# Side chain replacements in a minibinder against a Rhodococcus protein

The target is a mycothiol-dependent maleylpyruvate isomerase metal-binding domain-containing protein from Rhodococcus.

Target sequence: MDLREHYLEALGLTGALVADLGEHQLDLPTPCDEWDVRAMICHLTANTLAMRSHLSGIADSTRAGLTGDAPQTPDPRTDFATAARELGSVLTDDAVLSRSVAVTGSGTVPGSIAIGVHFVDVLTHGWDLSRAIGIDYRPSDRRVATAVRFAAGYPDSPAMRGSGALFAPVRATAPDAPVLDQLVALLGRDPRWAPAARTHDRR

Starting minibinder: MKFSKLFLKSLNEEQQKFFEKIIKDLIKSGDEEEARDDLKFIFEFWFEFNSEEIKEEGEDVEALKEELDELVDELIDYYSEE

In silico complex, binder last:
Amino acid sequence: MDLREHYLEALGLTGALVADLGEHQLDLPTPCDEWDVRAMICHLTANTLAMRSHLSGIADSTRAGLTGDAPQTPDPRTDFATAARELGSVLTDDAVLSRSVAVTGSGTVPGSIAIGVHFVDVLTHGWDLSRAIGIDYRPSDRRVATAVRFAAGYPDSPAMRGSGALFAPVRATAPDAPVLDQLVALLGRDPRWAPAARTHDRR
Amino acid sequence: MKFSKLFLKSLNEEQQKFFEKIIKDLIKSGDEEEARDDLKFIFEFWFEFNSEEIKEEGEDVEALKEELDELVDELIDYYSEE
């Protein structure tokens, strides 16, 4: 399975949202309770750098694994744009599909699997950002359906979905719900999430 | 089959229903070889996410990976009607 085109387009969609953020939006809440917009971009950047490093074929045991903790950076918007562009160059090499990538909590996986993991993550965080700032996010249904195929199998274990875990419990959706709503619900989001503070924050 | 039991145990009731729909939709595409490849990749993807829990339950990771091709074949046969 080669998900690189899906992955590059998800990076592009989310990258466009990140590039348009104003400084006043970096402190807005997101659907992920633990991250404001700034922290989410730092997470995206750290994972993009990890992917670039591992997929380039250069051994670097000091790099954080995919989905690891993300340090804050001084300019998260520019840092993400640079990391995504550089990752795009690395992805032109077919050898990336078989390279080893460290994934926090899973050890090492083939590059083809890691690309799928980060594709789902980047695509979903595009939705998180769009909800935080109140703009339309319209990835193709075909791309979203591909991400849903993988996200449906993410375990319902305490390590994955318990207190302090990566995701909240899976949320139910209607059988005919839009495919993007299905994706974010599988990853523990409320598809109807909206920031309470966005329009009516009381001082 | 031990892999099938571990996979289903890792999913809640909503995920099981949702995943069954995904399998049916893949098989209905009409290209059996593509459906086989996609199902195999989906289960390999799941397997990599669950490797630590599989080891904690005392299971042999490599033996379970060998069941994957049989599981995919059984699902294709079950959901393929002509």
């Amino acid at each position: 399975m080669d998900l690189r085109e899906h992955y590059l387009e998800a990076l592009g969609l989310t990258g466009a949202l990140v590039a348009d953020l104003g400084e006043h939006q970096l402190d807005l809440p997101t659907p992920c309770d633990e991250w404001d917009v700034r922290a989410m971009i730092c997470h995206l950047t750290a994972n993009t750098l990890a992917m670039r490093s591992h997929l380039s074929g250069i051994a670097d045991s000091t790099r954080a694994g995919l989905t690891g903790d993300a340090p804050q950076t001084p300019d998260p918007r520019t840092d993400f744009a640079t990391a995504a562009r550089e990752l795009g160059s690395v992805l032109t090499d077919d050898a990336v599909l078989s390279r080893s990538v460290a994934v926090t909590g899973s050890g090492t996986v083939p590059g083809s699997i890691a690309i799928g993991v980060h594709f789902v993550d980047v695509l979903t965080h595009g939705w998180d950002l769009s909800r935080a700032i109140g703009i339309d996010y319209r990835p193709s249904d075909r791309r979203v359906a591909t991400a849903v195929r993988f996200a449906a199998g993410y375990p319902d274990s305490p390590a994955m979905r318990g207190s302090g875990a990566l995701f909240a419990p899976v949320r139910a959706t209607a059988p005919d719900a839009p495919v993007l709503d299905q994706l974010v619900a599988l990853l523990g989001r409320d598809p109807r999430w909206a920031p309470a503070a966005r329009t009516h924050d009381r001082r | 089959m031990k892999f099938s039991k571990l996979f289903l145990k890792s999913l809640n009731e909503e995920q099981q229903k949702f995943f069954e729909k995904i399998i049916k939709d893949l098989i209905k595409s009409g290209d059996e070889e593509e459906a086989r490849d996609d199902l195999k990749f989906i289960f390999e993807f799941w397997f990599e996410f669950n490797s630590e829990e599989i080891k904690e339950e005392g299971e042999d990771v490599e033996a379970l990976k060998e069941e994957l091709d049989e599981l995919v074949d059984e699902l294709i046969d079950y959901y393929s009607e002509e």

All structures and outcomes here are a model's predictions, plausible but never checked by experiment.

## Trial 1: F49H + N50L

With F49H + N50L, computed binding falls far below that of the starting design. Both positions lie in the binder's third helix. Phe49 rests against the target's Val117, Tyr154, Pro155 and Met160, a largely nonpolar patch well suited to a phenyl ring, and binder Asn50 also touches that proline.

The variant cannot be placed reliably on the target, so its contacts are unknown. Histidine is smaller and more polar than phenylalanine and plausibly fits the patch less well, though its effect cannot be separated from the leucine's. The starting design is kept.

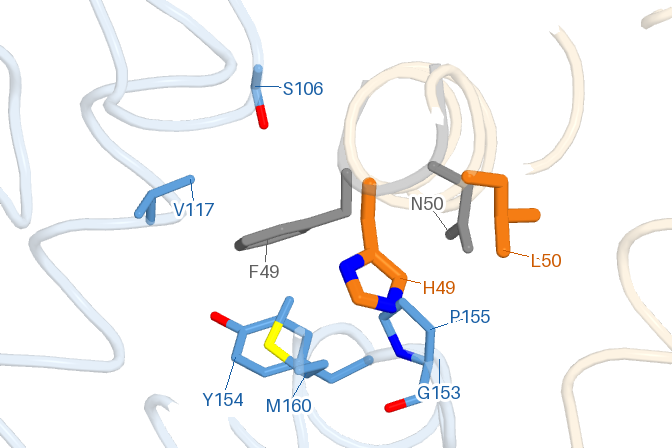
F49H + N50L, laid onto the earlier design's pose near target Val117, Tyr154, Pro155 and Met160, with old side chains gray, new ones orange and target residues blue. Throughout, dashed lines are the polar contacts of just the one model drawn; a bond that most other predictions lack is treated as absent in the text.

## Trial 2: F18D + F19L

F18D + F19L brings a large predicted loss. In the binder's second helix, Phe18 covers the target's Val148, Gln182 and Leu186, while its neighbor Phe19 meets target Ala152. No dependable arrangement of the complex emerges afterward. Burying an aspartate beside valine and leucine would cost it its surrounding water, a likely penalty, and the smaller leucine at position 19 may add to the loss. Neither replacement is kept.

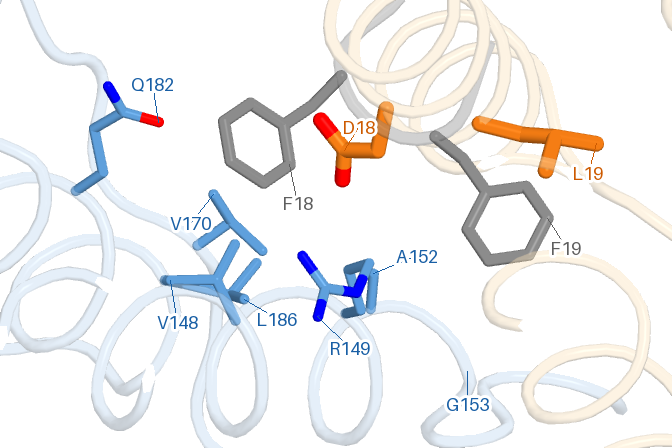
F18D + F19L with target Val148, Ala152, Gln182 and Leu186.

## Trial 3: N12Y + F41A

The N12Y + F41A variant ranks far lower than the starting design and is set aside. Binder Asn12, in a loop, touches target Asp156. Binder Phe41, in the third helix, lies among the target's Met1, Leu3, Ser112, Ile113 and Phe150. Alanine offers only a methyl group where a ring filled this mostly hydrophobic site. That could explain the loss, but the variant's placement is uncertain and the bulky tyrosine may also matter.

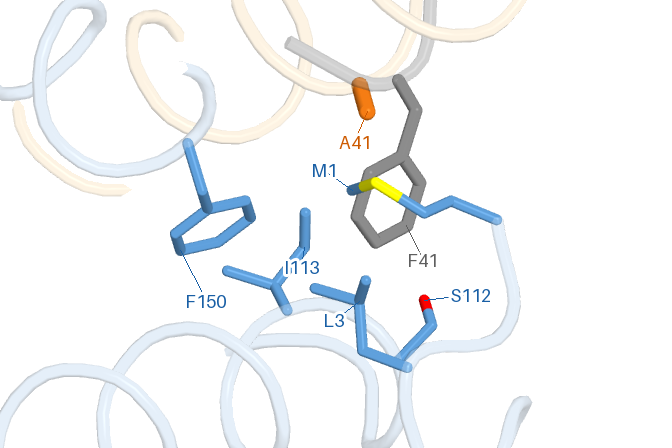
F41A amid target Met1, Leu3, Ser112, Ile113 and Phe150.

## Trial 4: F41E + F49H

Predicted binding is sharply reduced by F41E + F49H, so the starting design stays. The two binder phenylalanines occupy different nonpolar patches, one around target Leu3 and Phe150 and the other around target Pro155 and Met160. Exchanging them for a charged and a polar side chain probably gives up hydrophobic burial at both, although there is no trustworthy bound structure in which to check.

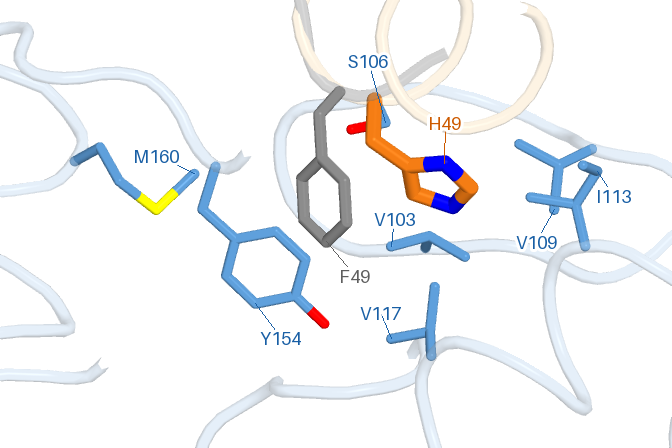
F49H, laid onto the earlier design's pose, with target Val117, Tyr154 and Met160.

## Trial 5: F18L + D38K

F18L + D38K makes a poorer predicted binder and is dropped. Binder Asp38, in the third helix, touches target Met1 and forms a salt bridge with target Arg149. Lysine reverses the charge and would be expected to repel that arginine. Leucine at binder position 18 stays hydrophobic but changes the shape offered to target Val148 and Leu186. Charge reversal is the readier explanation, yet it is not tested alone, and the new contacts cannot be assigned with confidence.

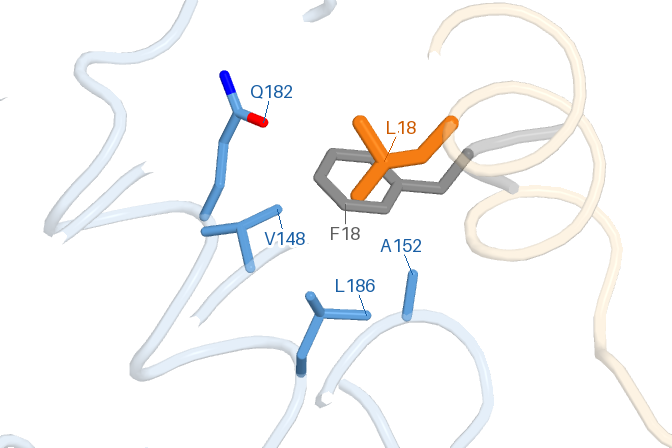
F18L beside target Val148, Ala152, Gln182 and Leu186.

## Trial 6: D38E + N50M

With D38E + N50M, computed binding goes up. Binder Glu38 retains the contact with target Met1 and the salt bridge to target Arg149, and now also lies against the arginine. Its extra methylene plausibly adds reach while preserving the charge. Binder Met50 touches target Pro155 as the asparagine did, but with a flexible, nonpolar side chain that should suit a proline ring.

Some contacts disappear elsewhere, including binder Trp46 with target Gly153 and binder Glu48 with target Ile113. Both replacements are carried forward in the best design so far.

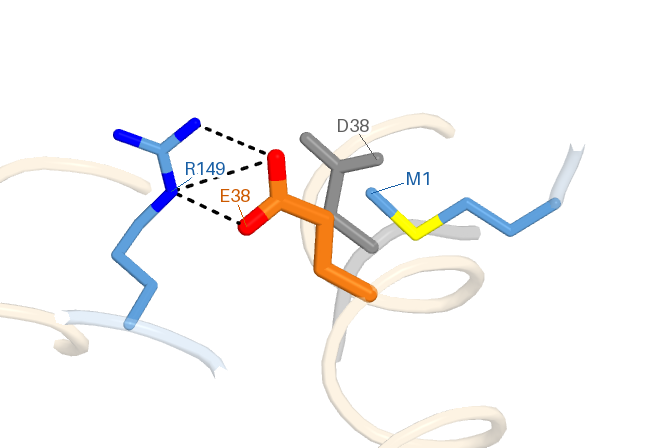
D38E with target Met1 and Arg149.

## Trial 7: Q15S + F49Y

Q15S + F49Y ranks far lower than the best design so far. Binder Gln15, in the second helix, hydrogen bonds to the backbone of target Tyr154 and touches target Val170. The shorter serine loses that bond and only grazes the surface. Binder Tyr49 keeps the phenylalanine's contact with target Met160 and adds target Pro155. The contacts point toward lost reach at position 15, though a cost from the tyrosine's hydroxyl cannot be excluded. The pair is discarded.

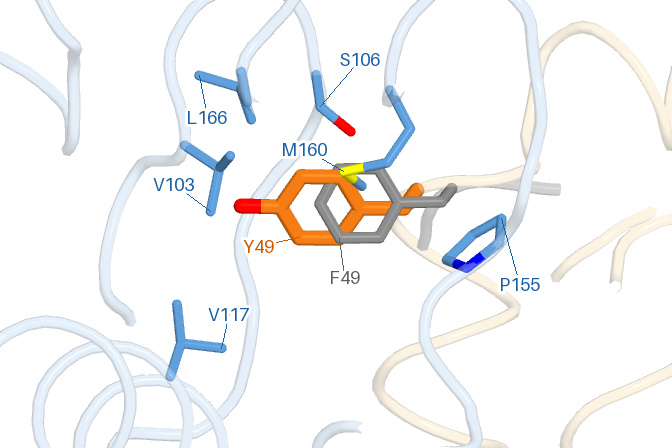
F49Y near target Val117, Pro155, Met160 and Leu166.

## Trial 8: I22S + F45Y

I22S + F45Y yields a predicted gain. In the binder's second helix, Ser22 touches target Arg149 as isoleucine did, and a small polar group may be a more comfortable neighbor for that charge. In the third helix, binder Tyr45 keeps the ring against target Ile113, Val117 and Tyr154, while trading target Phe150 for Met160.

Binder Gln15 also gains a hydrogen bond to the backbone of target Ala152, and binder Asn12 loses one to target Asp156. Either replacement could account for the gain, and both join the best design so far.

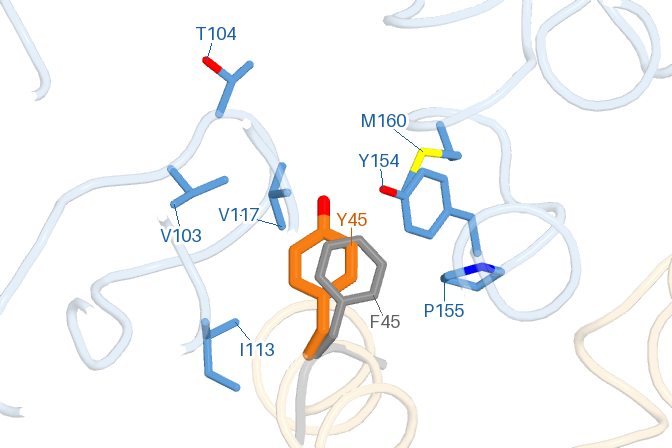
F45Y with target Ile113, Val117, Tyr154 and Met160.

## Trial 9: F18R + Y45N

Computed binding goes down steeply with F18R + Y45N, and neither is retained. Binder Phe18 at this stage touches target Thr173 and Gln182. Arginine there makes hydrogen bonds to target Thr173 and to the backbone of target Arg171 and Gln182. Binder Asn45, however, keeps only target Ile113 from the tyrosine's partners, and binder Gln15 loses its bond to target Ala152. New hydrogen bonds partly just replace bonds to water, so they may be poor compensation for a lost aromatic ring.

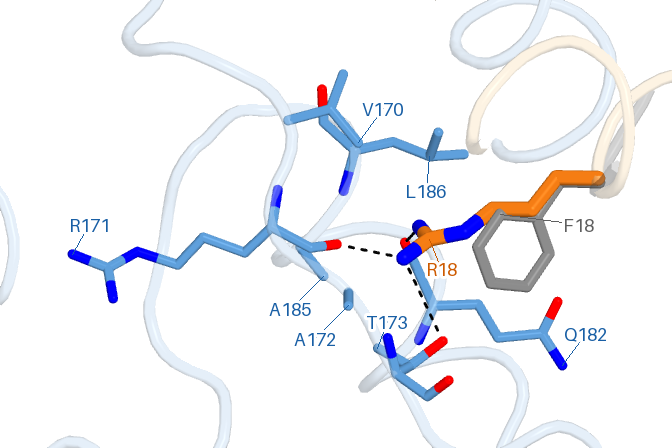
F18R with target Arg171, Thr173, Gln182 and Leu186.

## Trial 10: F18I + D37E

Predicted binding is improved by F18I + D37E. Binder Ile18 sits against target Leu186, a natural aliphatic pairing, where phenylalanine met the more polar target Thr173 and Gln182. Binder Glu37, in the third helix, touches target Met1 just as aspartate did, so its contacts explain little. Meanwhile target Arg149 gains a hydrogen bond from binder Ser22 and a contact with binder Ile23, suggesting that the second helix settles more closely. The best design so far now carries both replacements.

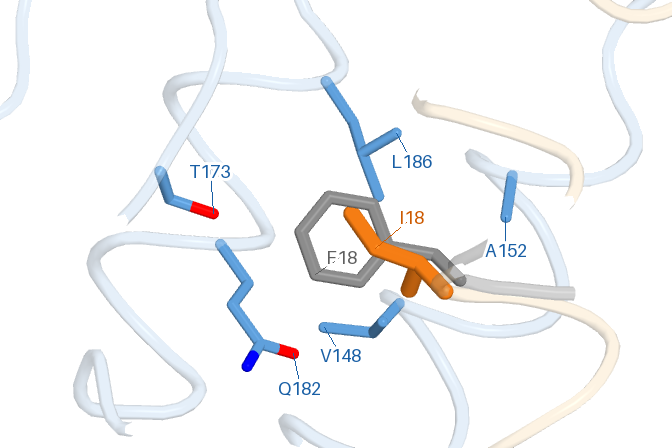
F18I near target Val148, Thr173, Gln182 and Leu186.

## Trial 11: L11P + Q15L

L11P + Q15L is a much poorer predicted binder and is not kept. Binder Leu11, in the loop after the first helix, rests on target Gly153, whereas proline only brushes target Asp156. Binder Leu15 touches target Ala152 and Asp156, but its side chain cannot make glutamine's hydrogen bonds to the backbone of target Ala152 and Tyr154.

The backbone bond between binder Ser10 and target Asp156 also goes, as does the bond from binder Glu14 to target Thr173. Proline's rigidity and leucine's lack of polar groups may together undo this network.

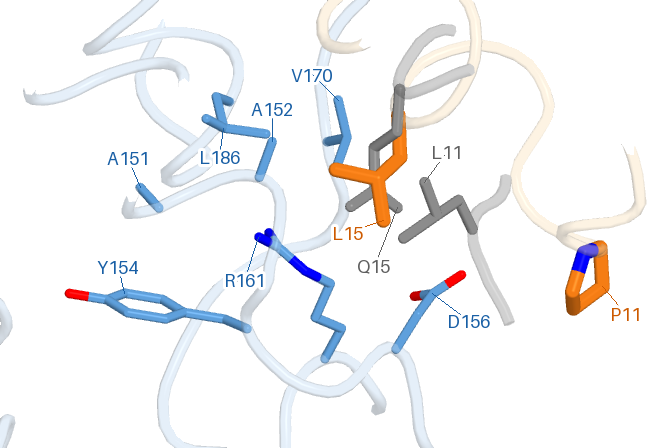
L11P + Q15L with target Ala152, Tyr154, Asp156 and Val170.

## Trial 12: S10N + S22D

A predicted loss follows S10N + S22D. At the end of the binder's first helix, Asn10 preserves serine's backbone bond with target Asp156 and adds a contact with target Pro155. Binder Asp22 still touches target Arg149, but loses serine's hydrogen bond and forms no salt bridge. Opposite charges need suitable geometry to pair, which seems lacking here. Binder Asn12 and Glu14 also lose contacts, and the best design so far stands.

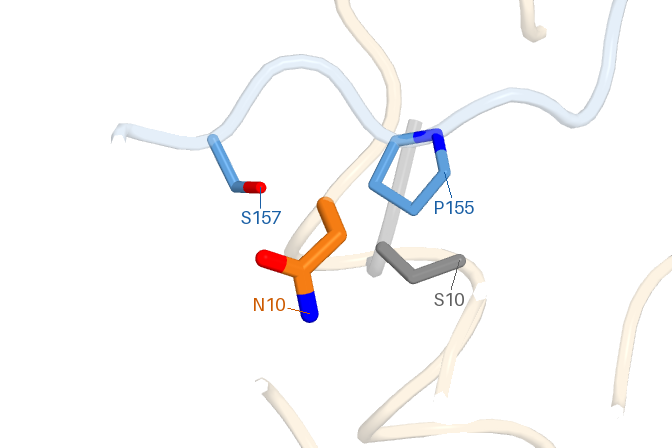
S10N beside target Pro155 and Ser157.

## Trial 13: E34Y + E37A

E34Y + E37A ranks lower and is left behind. Binder Glu34, in the third helix, forms a salt bridge with target Arg149, which tyrosine exchanges for a contact with target Met1. Binder Ala37 scarcely reaches that methionine, which glutamate touched. Binder Glu38 also loses its hydrogen bond to target Thr146. Removing two acids probably weakens the electrostatic match to the arginine's surroundings.

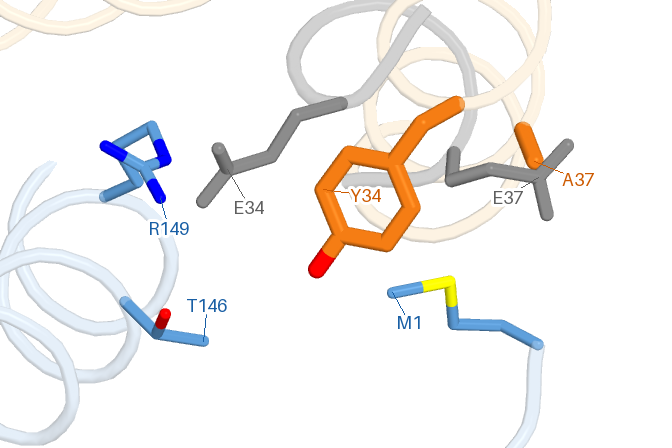
E34Y + E37A with target Met1, Thr146 and Arg149.

## Trial 14: F41E + I42E

With F41E + I42E, predicted binding is greatly reduced. Binder Phe41 nestles among the target's Leu3, Ile113, Gly116, Val117 and Phe150, and binder Ile42 lies against target Arg149 and Phe150. The variant has no reliable docking position. Adjacent carboxylates are presumably too costly to bury on this mostly nonpolar surface, even with an arginine nearby. Both replacements are rejected.

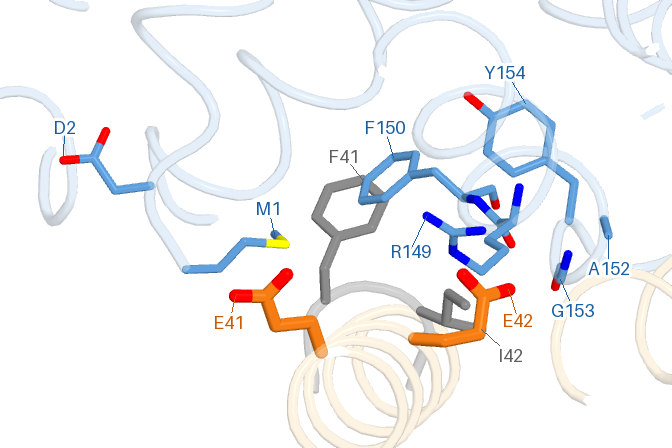
F41E + I42E near target Met1, Arg149, Phe150 and Tyr154.

## Trial 15: E38Q + F49A

E38Q + F49A produces a large predicted loss and is not adopted. Binder Gln38 still touches target Met1 and Arg149, but lacks glutamate's salt bridge and its hydrogen bond to target Thr146. Binder Phe49 spans the target's Gly105, Pro155, Ala159, Met160 and Leu166, of which alanine reaches only the proline. Binder Ser22 also loses its bond to target Arg149. Lost charge pairing and lost burial may both contribute.

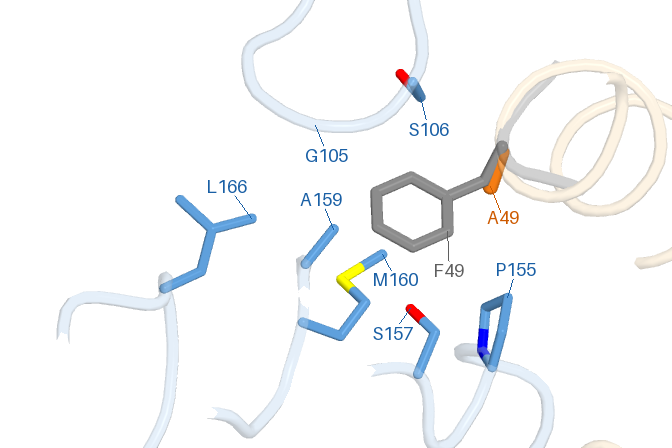
F49A with target Gly105, Pro155, Ala159, Met160 and Leu166.

## The final design and what the target favors

The best design overall comes from trial 10. It carries F18I + I22S + D37E + D38E + F45Y + N50M and ranks far higher than the start, with a confidently predicted interface.

Final sequence: MKFSKLFLKSLNEEQQKIFEKSIKDLIKSGDEEEAREELKFIFEYWFEFMSEEIKEEGEDVEALKEELDELVDELIDYYSEE

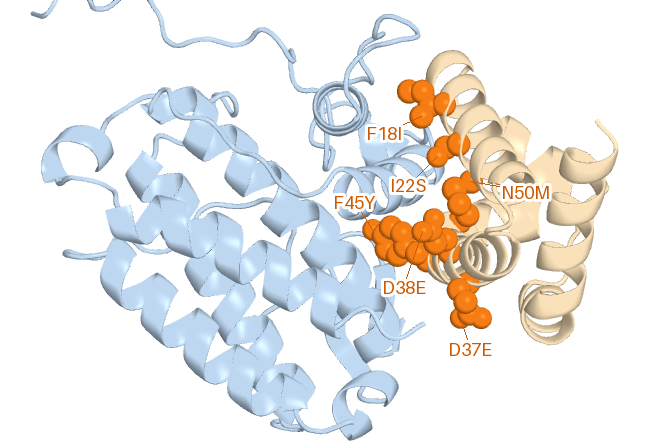
The whole final complex, with the target pale blue, the binder pale orange and side chains that differ from the start as orange spheres.

Because replacements come in pairs, preferences at single positions are inferences. The predictions favor a hydrophobic face on the binder's third helix, with aromatic rings at 41, 45 and 49, flanked by Ile42 and Met50. This face covers the target's Ile113, Val117, Phe150, Tyr154, Pro155 and Met160. On the second helix, they favor a nonpolar side chain such as isoleucine at 18, facing target Leu186.

Around target Arg149, the favored arrangement is glutamate at binder positions 34 and 38 and a small hydrogen bonding serine at 22. The target's backbone at Ala152, Tyr154 and Asp156 is met by the side chain of binder Gln15 and the backbone of binder residue 10.

In the binder, the predictions argue against charges at 18, 41 or 42, small or strongly polar substitutes for the three rings, removing the acids at 34 and 38, and disturbing Gln15 or the loop before it.